The target was a helix-turn-helix transcriptional regulator from Rhodococcus.

Target sequence: MAADNIRMTPAVQAVLTLLLRHPEKEIYGYRVMDALGYSSGKTYRILARLTGANWLVRHDPGVDSVSGKPRVTYSIAPAARTTIKAALADARERERRGSRFRAHGPRLPPSIE

Starting minibinder sequence: SKKEKEELEAKAMKYEIVGVMDSMIIRMDKAKKEGIDAKEEIKAFGEKEFKKLEKENPKAYKKNKKSPKELMEALEEMFNQ

Structure prediction before any mutation:
Amino acid sequence: MAADNIRMTPAVQAVLTLLLRHPEKEIYGYRVMDALGYSSGKTYRILARLTGANWLVRHDPGVDSVSGKPRVTYSIAPAARTTIKAALADARERERRGSRFRAHGPRLPPSIE
Amino acid sequence: SKKEKEELEAKAMKYEIVGVMDSMIIRMDKAKKEGIDAKEEIKAFGEKEFKKLEKENPKAYKKNKKSPKELMEALEEMFNQ
């Protein structure tokens, strides 16, 4: 299962890390958005991409008690758990290695703060 | 306070936007499963629903940073990949 279509950006890593805390739990998309502080569009683009890759399962949920509206939930696909953990470990190792040796890497142009 | 009220309204708007997004995902999924070409109808409906939210509280909606059309386009792009 080579890196099929999932680029392990920091945002993708954060979503998967959040979901792996309770891999069998179905979580509302809005909970992922709220927990990570992302926009709805960014959150749902990531969830859709991961679902399309069969890393997540999208469920038809019961009615959300807060809003009274039906809401979509997501959980880690059991068949993808090992693949997801390996991808996260690889991405974290690459970042850890880069962070240790590139703390003063090539300078970027000044940015507006 | 005024700041607390604005934060609550922004949070509520995020929930409402996600609710419309979930509705559109369900509709697109149903059309796909049934082999029905409803792309234009779903797009028009989704844009209309997002526009309703924008009219209800434009300030809170603006924090989403995407117009109703842009949101619906993003959803369709994600679903049809």
């Amino acid at each position: 299962m080579a890196a099929d279509n999932i680029r392990m950006t920091p945002a993708v890593q954060a979503v998967l890390t959040l979901l792996l805390r309770h891999p069998e739990k179905e979580i509302y998309g809005y909970r992922v958005m709220d927990a990570l502080g992302y926009s709805s569009g960014k959150t749902y683009r990531i969830l859709a991409r991961l679902t399309g890759a069969n890393w997540l399962v999208r469920h038809d949920p019961g009615v959300d008690s807060v809003s009274g509206k039906p809401r979509v939930t997501y959980s880690i696909a059991p068949a993808a758990r090992t693949t997801i953990k390996a991808a996260l470990a690889d991405a974290r190792e690459r970042e850890r290695r880069g962070s240790r040796f590139r703390a003063h890497g090539p300078r970027l142009p000044p940015s507006i703060e | 306070s005024k700041k607390e009220k604005e934060e609550l309204e922004a949070k509520a708007m995020k929930y409402e936007i996600v609710g419309v997004m979930d509705s559109m995902i369900i509709r697109m999924d149903k059309a796909k499963k049934e082999g029905i070409d409803a792309k234009e109808e779903i797009k028009a409906f989704g844009e209309k629903e997002f526009k309703k939210l924008e009219k209800e509280n434009p300030k809170a909606y603006k924090k989403n940073k995407k117009s109703p059309k842009e949101l619906m386009e993003a959803l369709e792009e994600m679903f049809n990949q």

All structures, and the effects of every sequence change, were inferred by computation and were not measured.

The first candidate carried V18S, in helix 1 of the binder, where valine had rested against target Y30, M33 and Y44. Modelled in complex with the target, the variant was seemingly a stronger binder, and it became the parent, the design on which further replacements were made. Serine kept both tyrosine contacts and gave up the methionine. A smaller, polar side chain may have fitted more easily between the two rings.

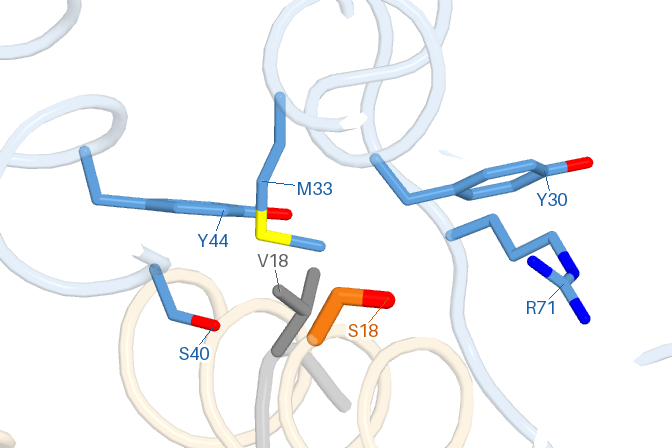
V18S beside target Y30, M33 and Y44, with the old side chain gray, the new one orange and target residues blue. Dashes in these pictures mark polar contacts in a single prediction; the text goes by what most predictions agree on, which may be fewer bonds.

A74W enlarged a helix 3 alanine that had only grazed target G41 and R45. The replacement was predicted to leave an about equally good binder, and the parent was retained. The binder took up a different pose, with tryptophan against target R107, L108, P109 and P110. The large ring apparently favored another arrangement without making a better one.

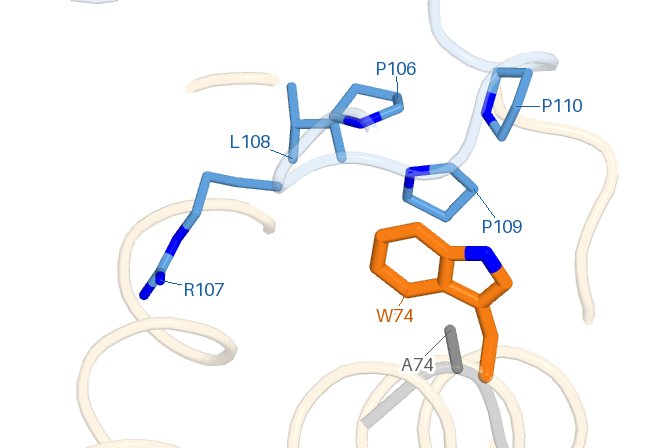
A74W with target residues P106 to P110, the old binder superimposed on the new pose.

L8A/E40D shortened one side chain in helix 1 and another in helix 2, neither in lasting contact with the target. All told, the variant was predicted to bind far more strongly, and it became the parent. The new residues also stayed clear of the target, but binder K11 gained a salt bridge to target D34, and binder L71 settled against target G41 and Y44, while binder S18 left target Y30. A shift in how the helices sat is plausible, although local contacts did not explain the gain and neither replacement could be credited alone.

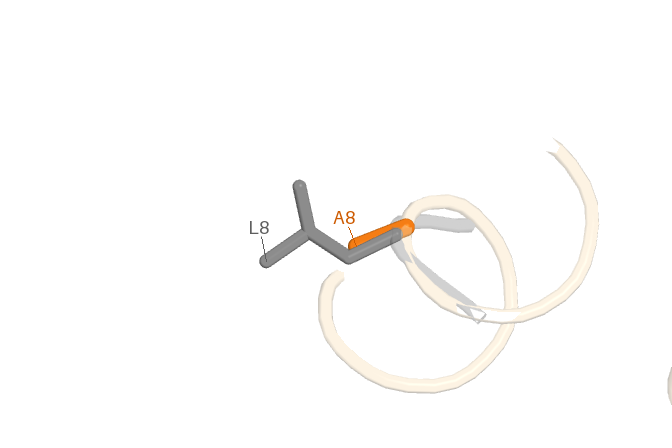
L8A, with the old binder superimposed on the new pose and no target residue near enough to draw.

E70Q/E73Q removed two negative charges from helix 3. Binder E70 had touched target G41 and hydrogen-bonded to the backbone of target K42, while binder E73 had formed a salt bridge with target R45. In this variant, the predicted hold on the target was far weaker, and the parent stood. Neither glutamine made a lasting contact, and binder L71 came away from the target. Since glutamine is close to glutamate in size, charge at one or both positions probably helped secure helix 3 on this basic surface.

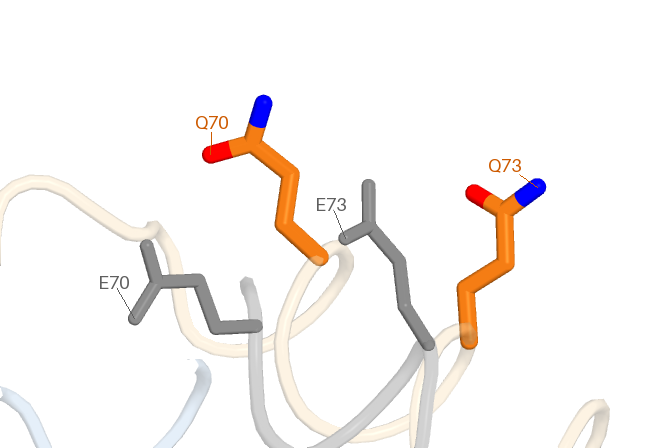
E70Q/E73Q, with the old binder overlaid on the new pose and no target residue within drawing range.

In I17V/E49P, the original helix 1 isoleucine had brushed target S40, and the helix 2 glutamate had no regular partner on the target. The computed binding outlook was strongly negative, and the pair was dropped. Valine still brushed S40 and proline made no lasting contact, but binder K33 lost its salt bridge to target D60, and binder L71 lost its packing. Proline lacks the backbone hydrogen that a helix uses for bonding and may have distorted the scaffold, though its effect was not isolated.

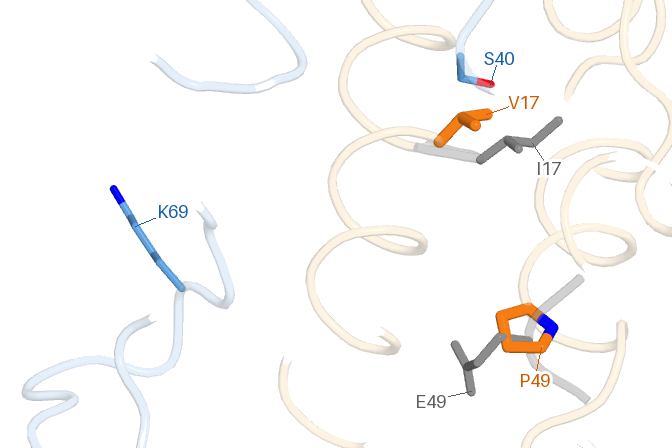
I17V/E49P, shown with target S40 and K69.

Y15I/E16Q altered neighbors in helix 1, where tyrosine had lain against target Y30 and R71 and glutamate had paired with target K69. Applied to the parent, it yielded a far looser binder in the model and was discarded. Isoleucine reached only Y30, and glutamine found no steady partner. An aromatic ring suits an arginine neighbor, as an acid suits a lysine, so either loss could have mattered.

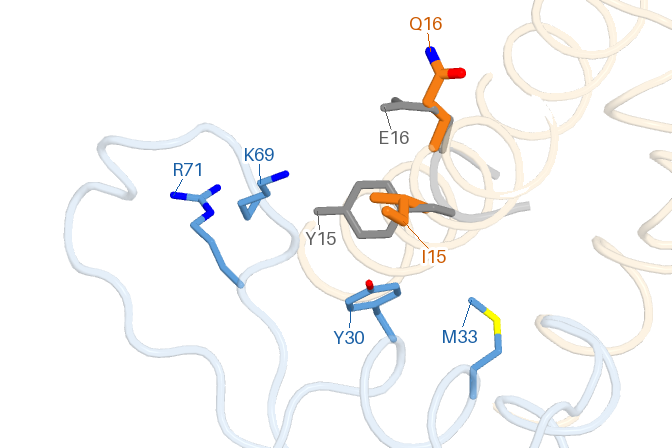
Y15I/E16Q near target Y30, M33, K69 and R71.

K14W replaced a helix 1 lysine that had leaned on target M33. The modelled complex suggested much the same binding, and the parent stayed. Tryptophan spread across target Y30, M33 and S40, but binder S18 and D22 no longer packed against target Y44, and D22 lost its salt bridge to target R71. The added surface seemingly did no more than offset these losses.

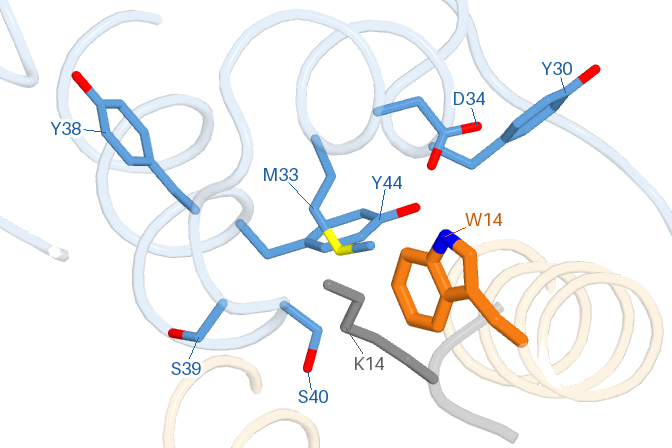
K14W among target Y30, M33, S40 and Y44.

I25F put an aromatic ring in helix 1, where isoleucine had nestled among target Y44, R58 and V72. It was predicted to leave the binder weaker and was not kept. Phenylalanine retained Y44 and R58 but exchanged V72 for target A48, while the nearby binder residues D22, I26 and K33 each lost a contact. The ring was probably too bulky to fit without disturbing its neighbors.

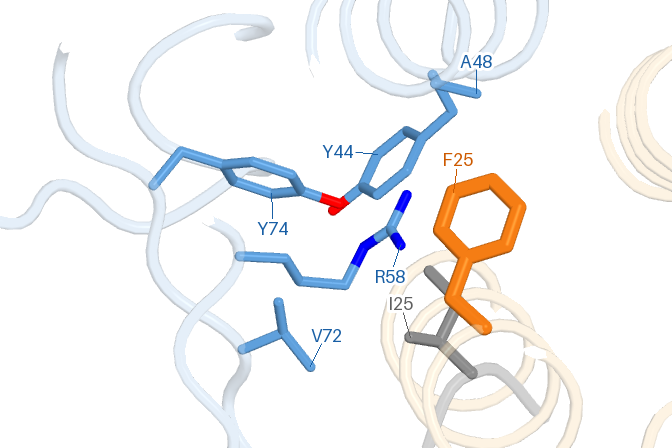
I25F with target Y44, A48, R58 and V72.

M21I/M28W changed two helix 1 methionines, the first lying against target Y44 and the second just reaching target R58. Overall, the variant was expected to bind more weakly, and the parent remained. Isoleucine still met Y44, tryptophan made no lasting contact, and binder D22 lost its packing against that tyrosine. The branched isoleucine may have adapted less well than flexible methionine, but the tryptophan could equally have been responsible.

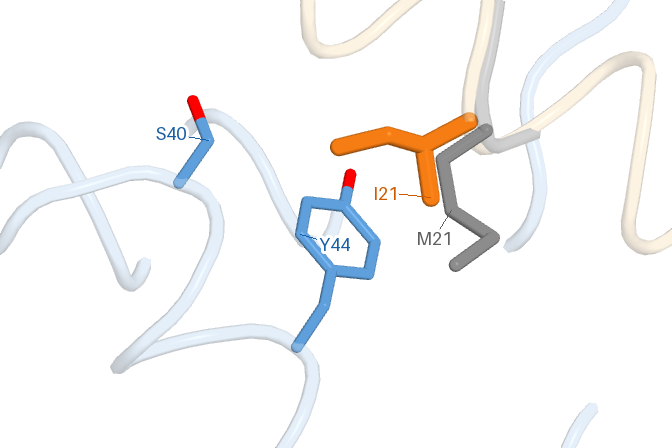
M21I beside target S40 and Y44.

D22H replaced a helix 1 aspartate that had packed against target Y44 and R71, with a hydrogen bond to the tyrosine and a salt bridge to the arginine. The variant's computed hold on the target was far weaker, and it was set aside. No reliable pose emerged from which to read new contacts. Histidine is larger and lacks the negative charge, so it probably could not satisfy both partners.

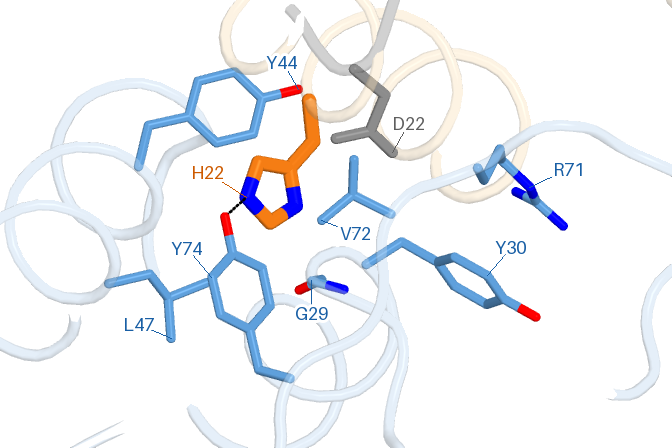
D22H with target Y30, Y44, R71 and V72.

G19L added a side chain in helix 1, where glycine had made only glancing contact with target R71. The predicted outlook for binding was negative, and glycine was retained. Leucine did pack against R71, but binder E16 lost its salt bridge to target K69, and binder D22 its packing against target Y44. The space left by glycine may have allowed the target loop to approach closely.

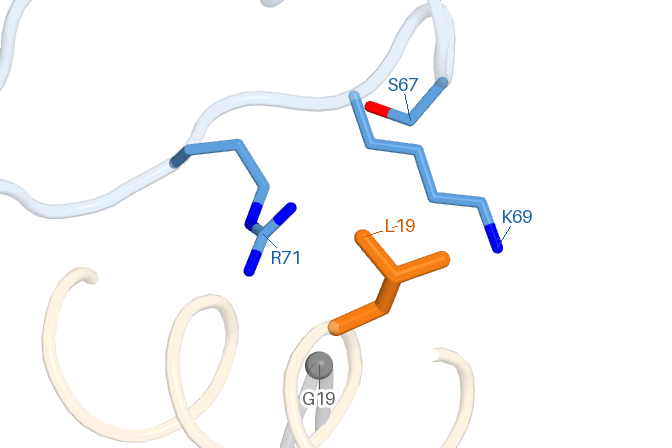
G19L next to target S67, K69 and R71.

K33H exchanged the helix 1 lysine that had formed a salt bridge with target D60. Introduced into the parent, it gave a far looser predicted binder and was rejected. Histidine made no steady contact, and the distant binder residues L71 and Q81 lost interactions too. Being shorter and mostly uncharged, it probably could not maintain a link that helped orient this parent.

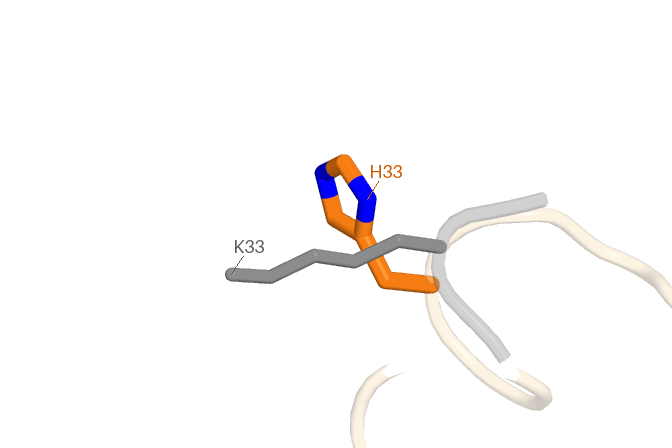
K33H, with the old binder superimposed on the new pose and no target residue close enough to show.

D22F/I25V combined two helix 1 replacements. The aspartate had bonded to target Y44 and R71, and the isoleucine had touched target Y44, R58 and V72. Modelled with the target, the variant appeared a far weaker binder and was not carried forward. It could not be placed with confidence. As with D22H, loss of the carboxylate was a likely cause, although the smaller valine may have contributed.

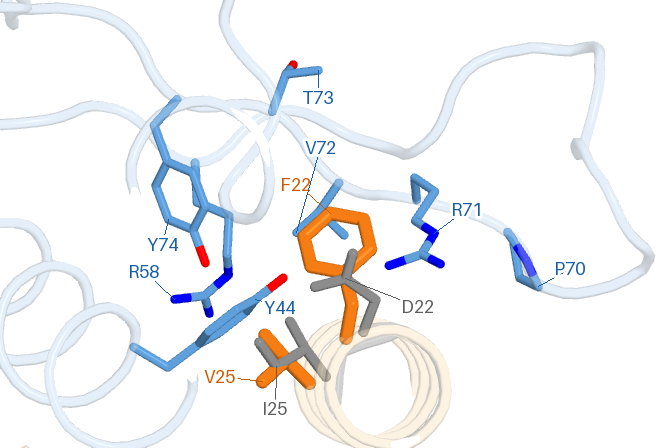
D22F/I25V overlaid on the parent's pose, with target Y44, R58, R71 and V72.

I26K brought a charge to a helix 1 position where isoleucine had rested on target P61, P70 and V72. The replacement left the binder far weaker by prediction, and the parent was kept. The model found no dependable arrangement for the complex. Two prolines and a valine form a nonpolar patch, which presumably offered little compensation for stripping water from a lysine.

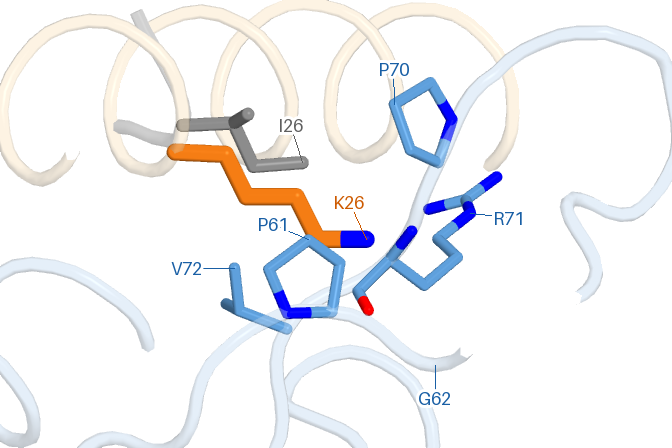
I26K overlaid on the parent's pose, near target P61, P70 and V72.

E77K reversed the charge of a helix 3 glutamate that had formed salt bridges with target R45 and R49. In sum, the variant was computed to bind far more weakly, and it was discarded. Lysine had no lasting partner, and binder K11 and L71 also lost their target contacts. Repulsion from the two arginines probably displaced helix 3 and unsettled the wider interface.

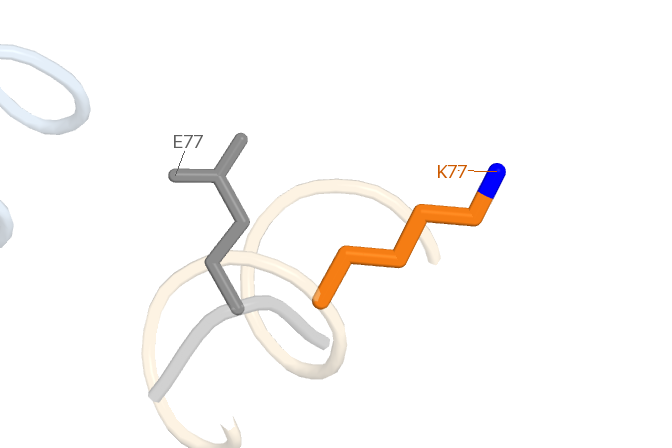
E77K, with the old binder overlaid on the new pose and no target residue near enough to appear.

I26Y placed an aromatic side chain where the binder's isoleucine had met target P61, P70 and V72. In this variant, the modelled grip on the target was far weaker, so isoleucine stayed. Tyrosine kept both prolines but missed V72, and binder L71 lost its packing. Together with I26K, this suggested that the patch preferred a compact aliphatic group.

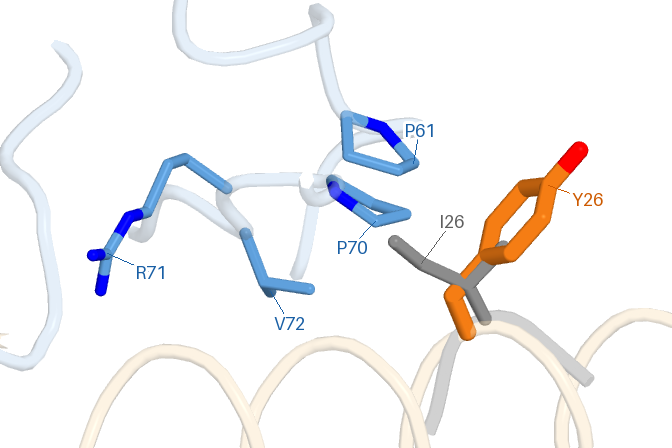
I26Y with target P61, P70, R71 and V72.

S67A removed a helix 3 hydroxyl that had hydrogen-bonded to target S40. The predicted binding outlook was positive, and this candidate became the parent. Alanine only skimmed S40. Elsewhere, binder I26 shifted from target P61 to D60, and binder K33 lost its salt bridge, showing that link to be dispensable here. The serine's bond may have been worth little against competing water, and alanine favors a helix, but the contacts alone did not explain the improvement.

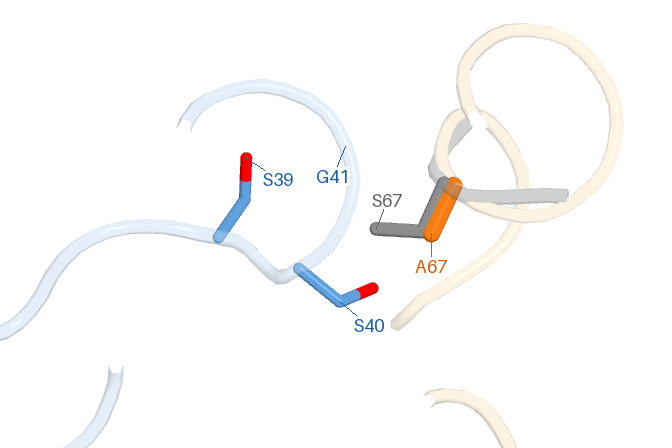
S67A beside target S39, S40 and G41.

I26Y/D29E was made in helix 1 of this new parent, where isoleucine had touched target D60, P70 and V72 and aspartate had paired with target R58. The combination yielded a looser binder in the model and was not adopted. Glutamate preserved the salt bridge, while tyrosine lay on target P61 and P70 and again missed V72. This agreed with a poor fit for the ring, although the part played by D29E remained unresolved.

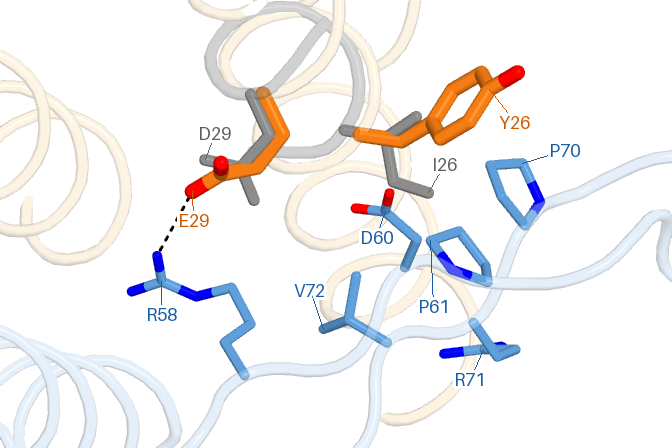
I26Y/D29E with target R58, D60, P61, P70 and V72.

The best design overall was the L8A/V18S/E40D/S67A variant, which had a confidently modelled interface and was predicted to bind far better than the starting design.

Final sequence: SKKEKEEAEAKAMKYEISGVMDSMIIRMDKAKKEGIDAKDEIKAFGEKEFKKLEKENPKAYKKNKKAPKELMEALEEMFNQ

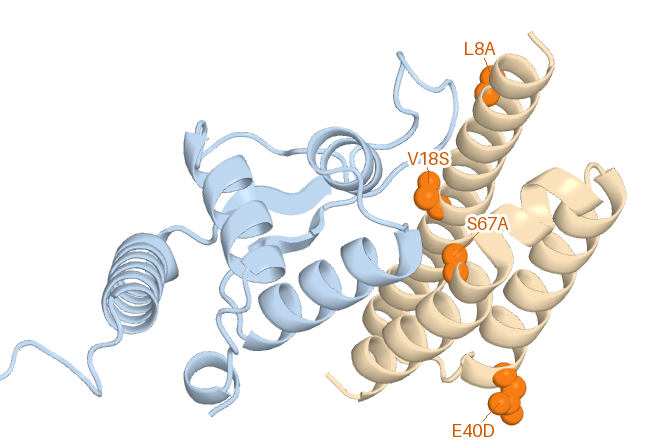
The whole final complex, with the target pale blue, the binder pale orange and the side chains of L8A/V18S/E40D/S67A as orange spheres.

For this target, the predictions favored a binder whose helix 1 covered target Y30, M33 and Y44 and the loop from K69 to V72. At its center they favored aspartate at binder position 22, engaging target Y44 and R71, with little bulk at 18 and 19 and compact aliphatic side chains at 25 and 26. In the final complex, binder S18 also hydrogen-bonded to target R71, the aromatic binder Y15 lay over target Y30 and M33, and binder M21 and L71 supplied nonpolar packing on target Y44.

Around this core, the predictions favored complementary charges. Binder E73 and E77 in helix 3 faced the basic patch of target R45 and R49, while binder E16, D29 and K11 paired with target K69, R58 and D34, respectively. Alanine was preferred to serine at binder position 67, and lysine to histidine at 33. The predictions argued against neutralizing or reversing the binder's interface acids, putting rings at 22, 25 or 26, or placing a positive charge at 26, and, less certainly, against proline within helix 2. Tryptophan at 14 or 74 made new contacts but brought no predicted gain in binding.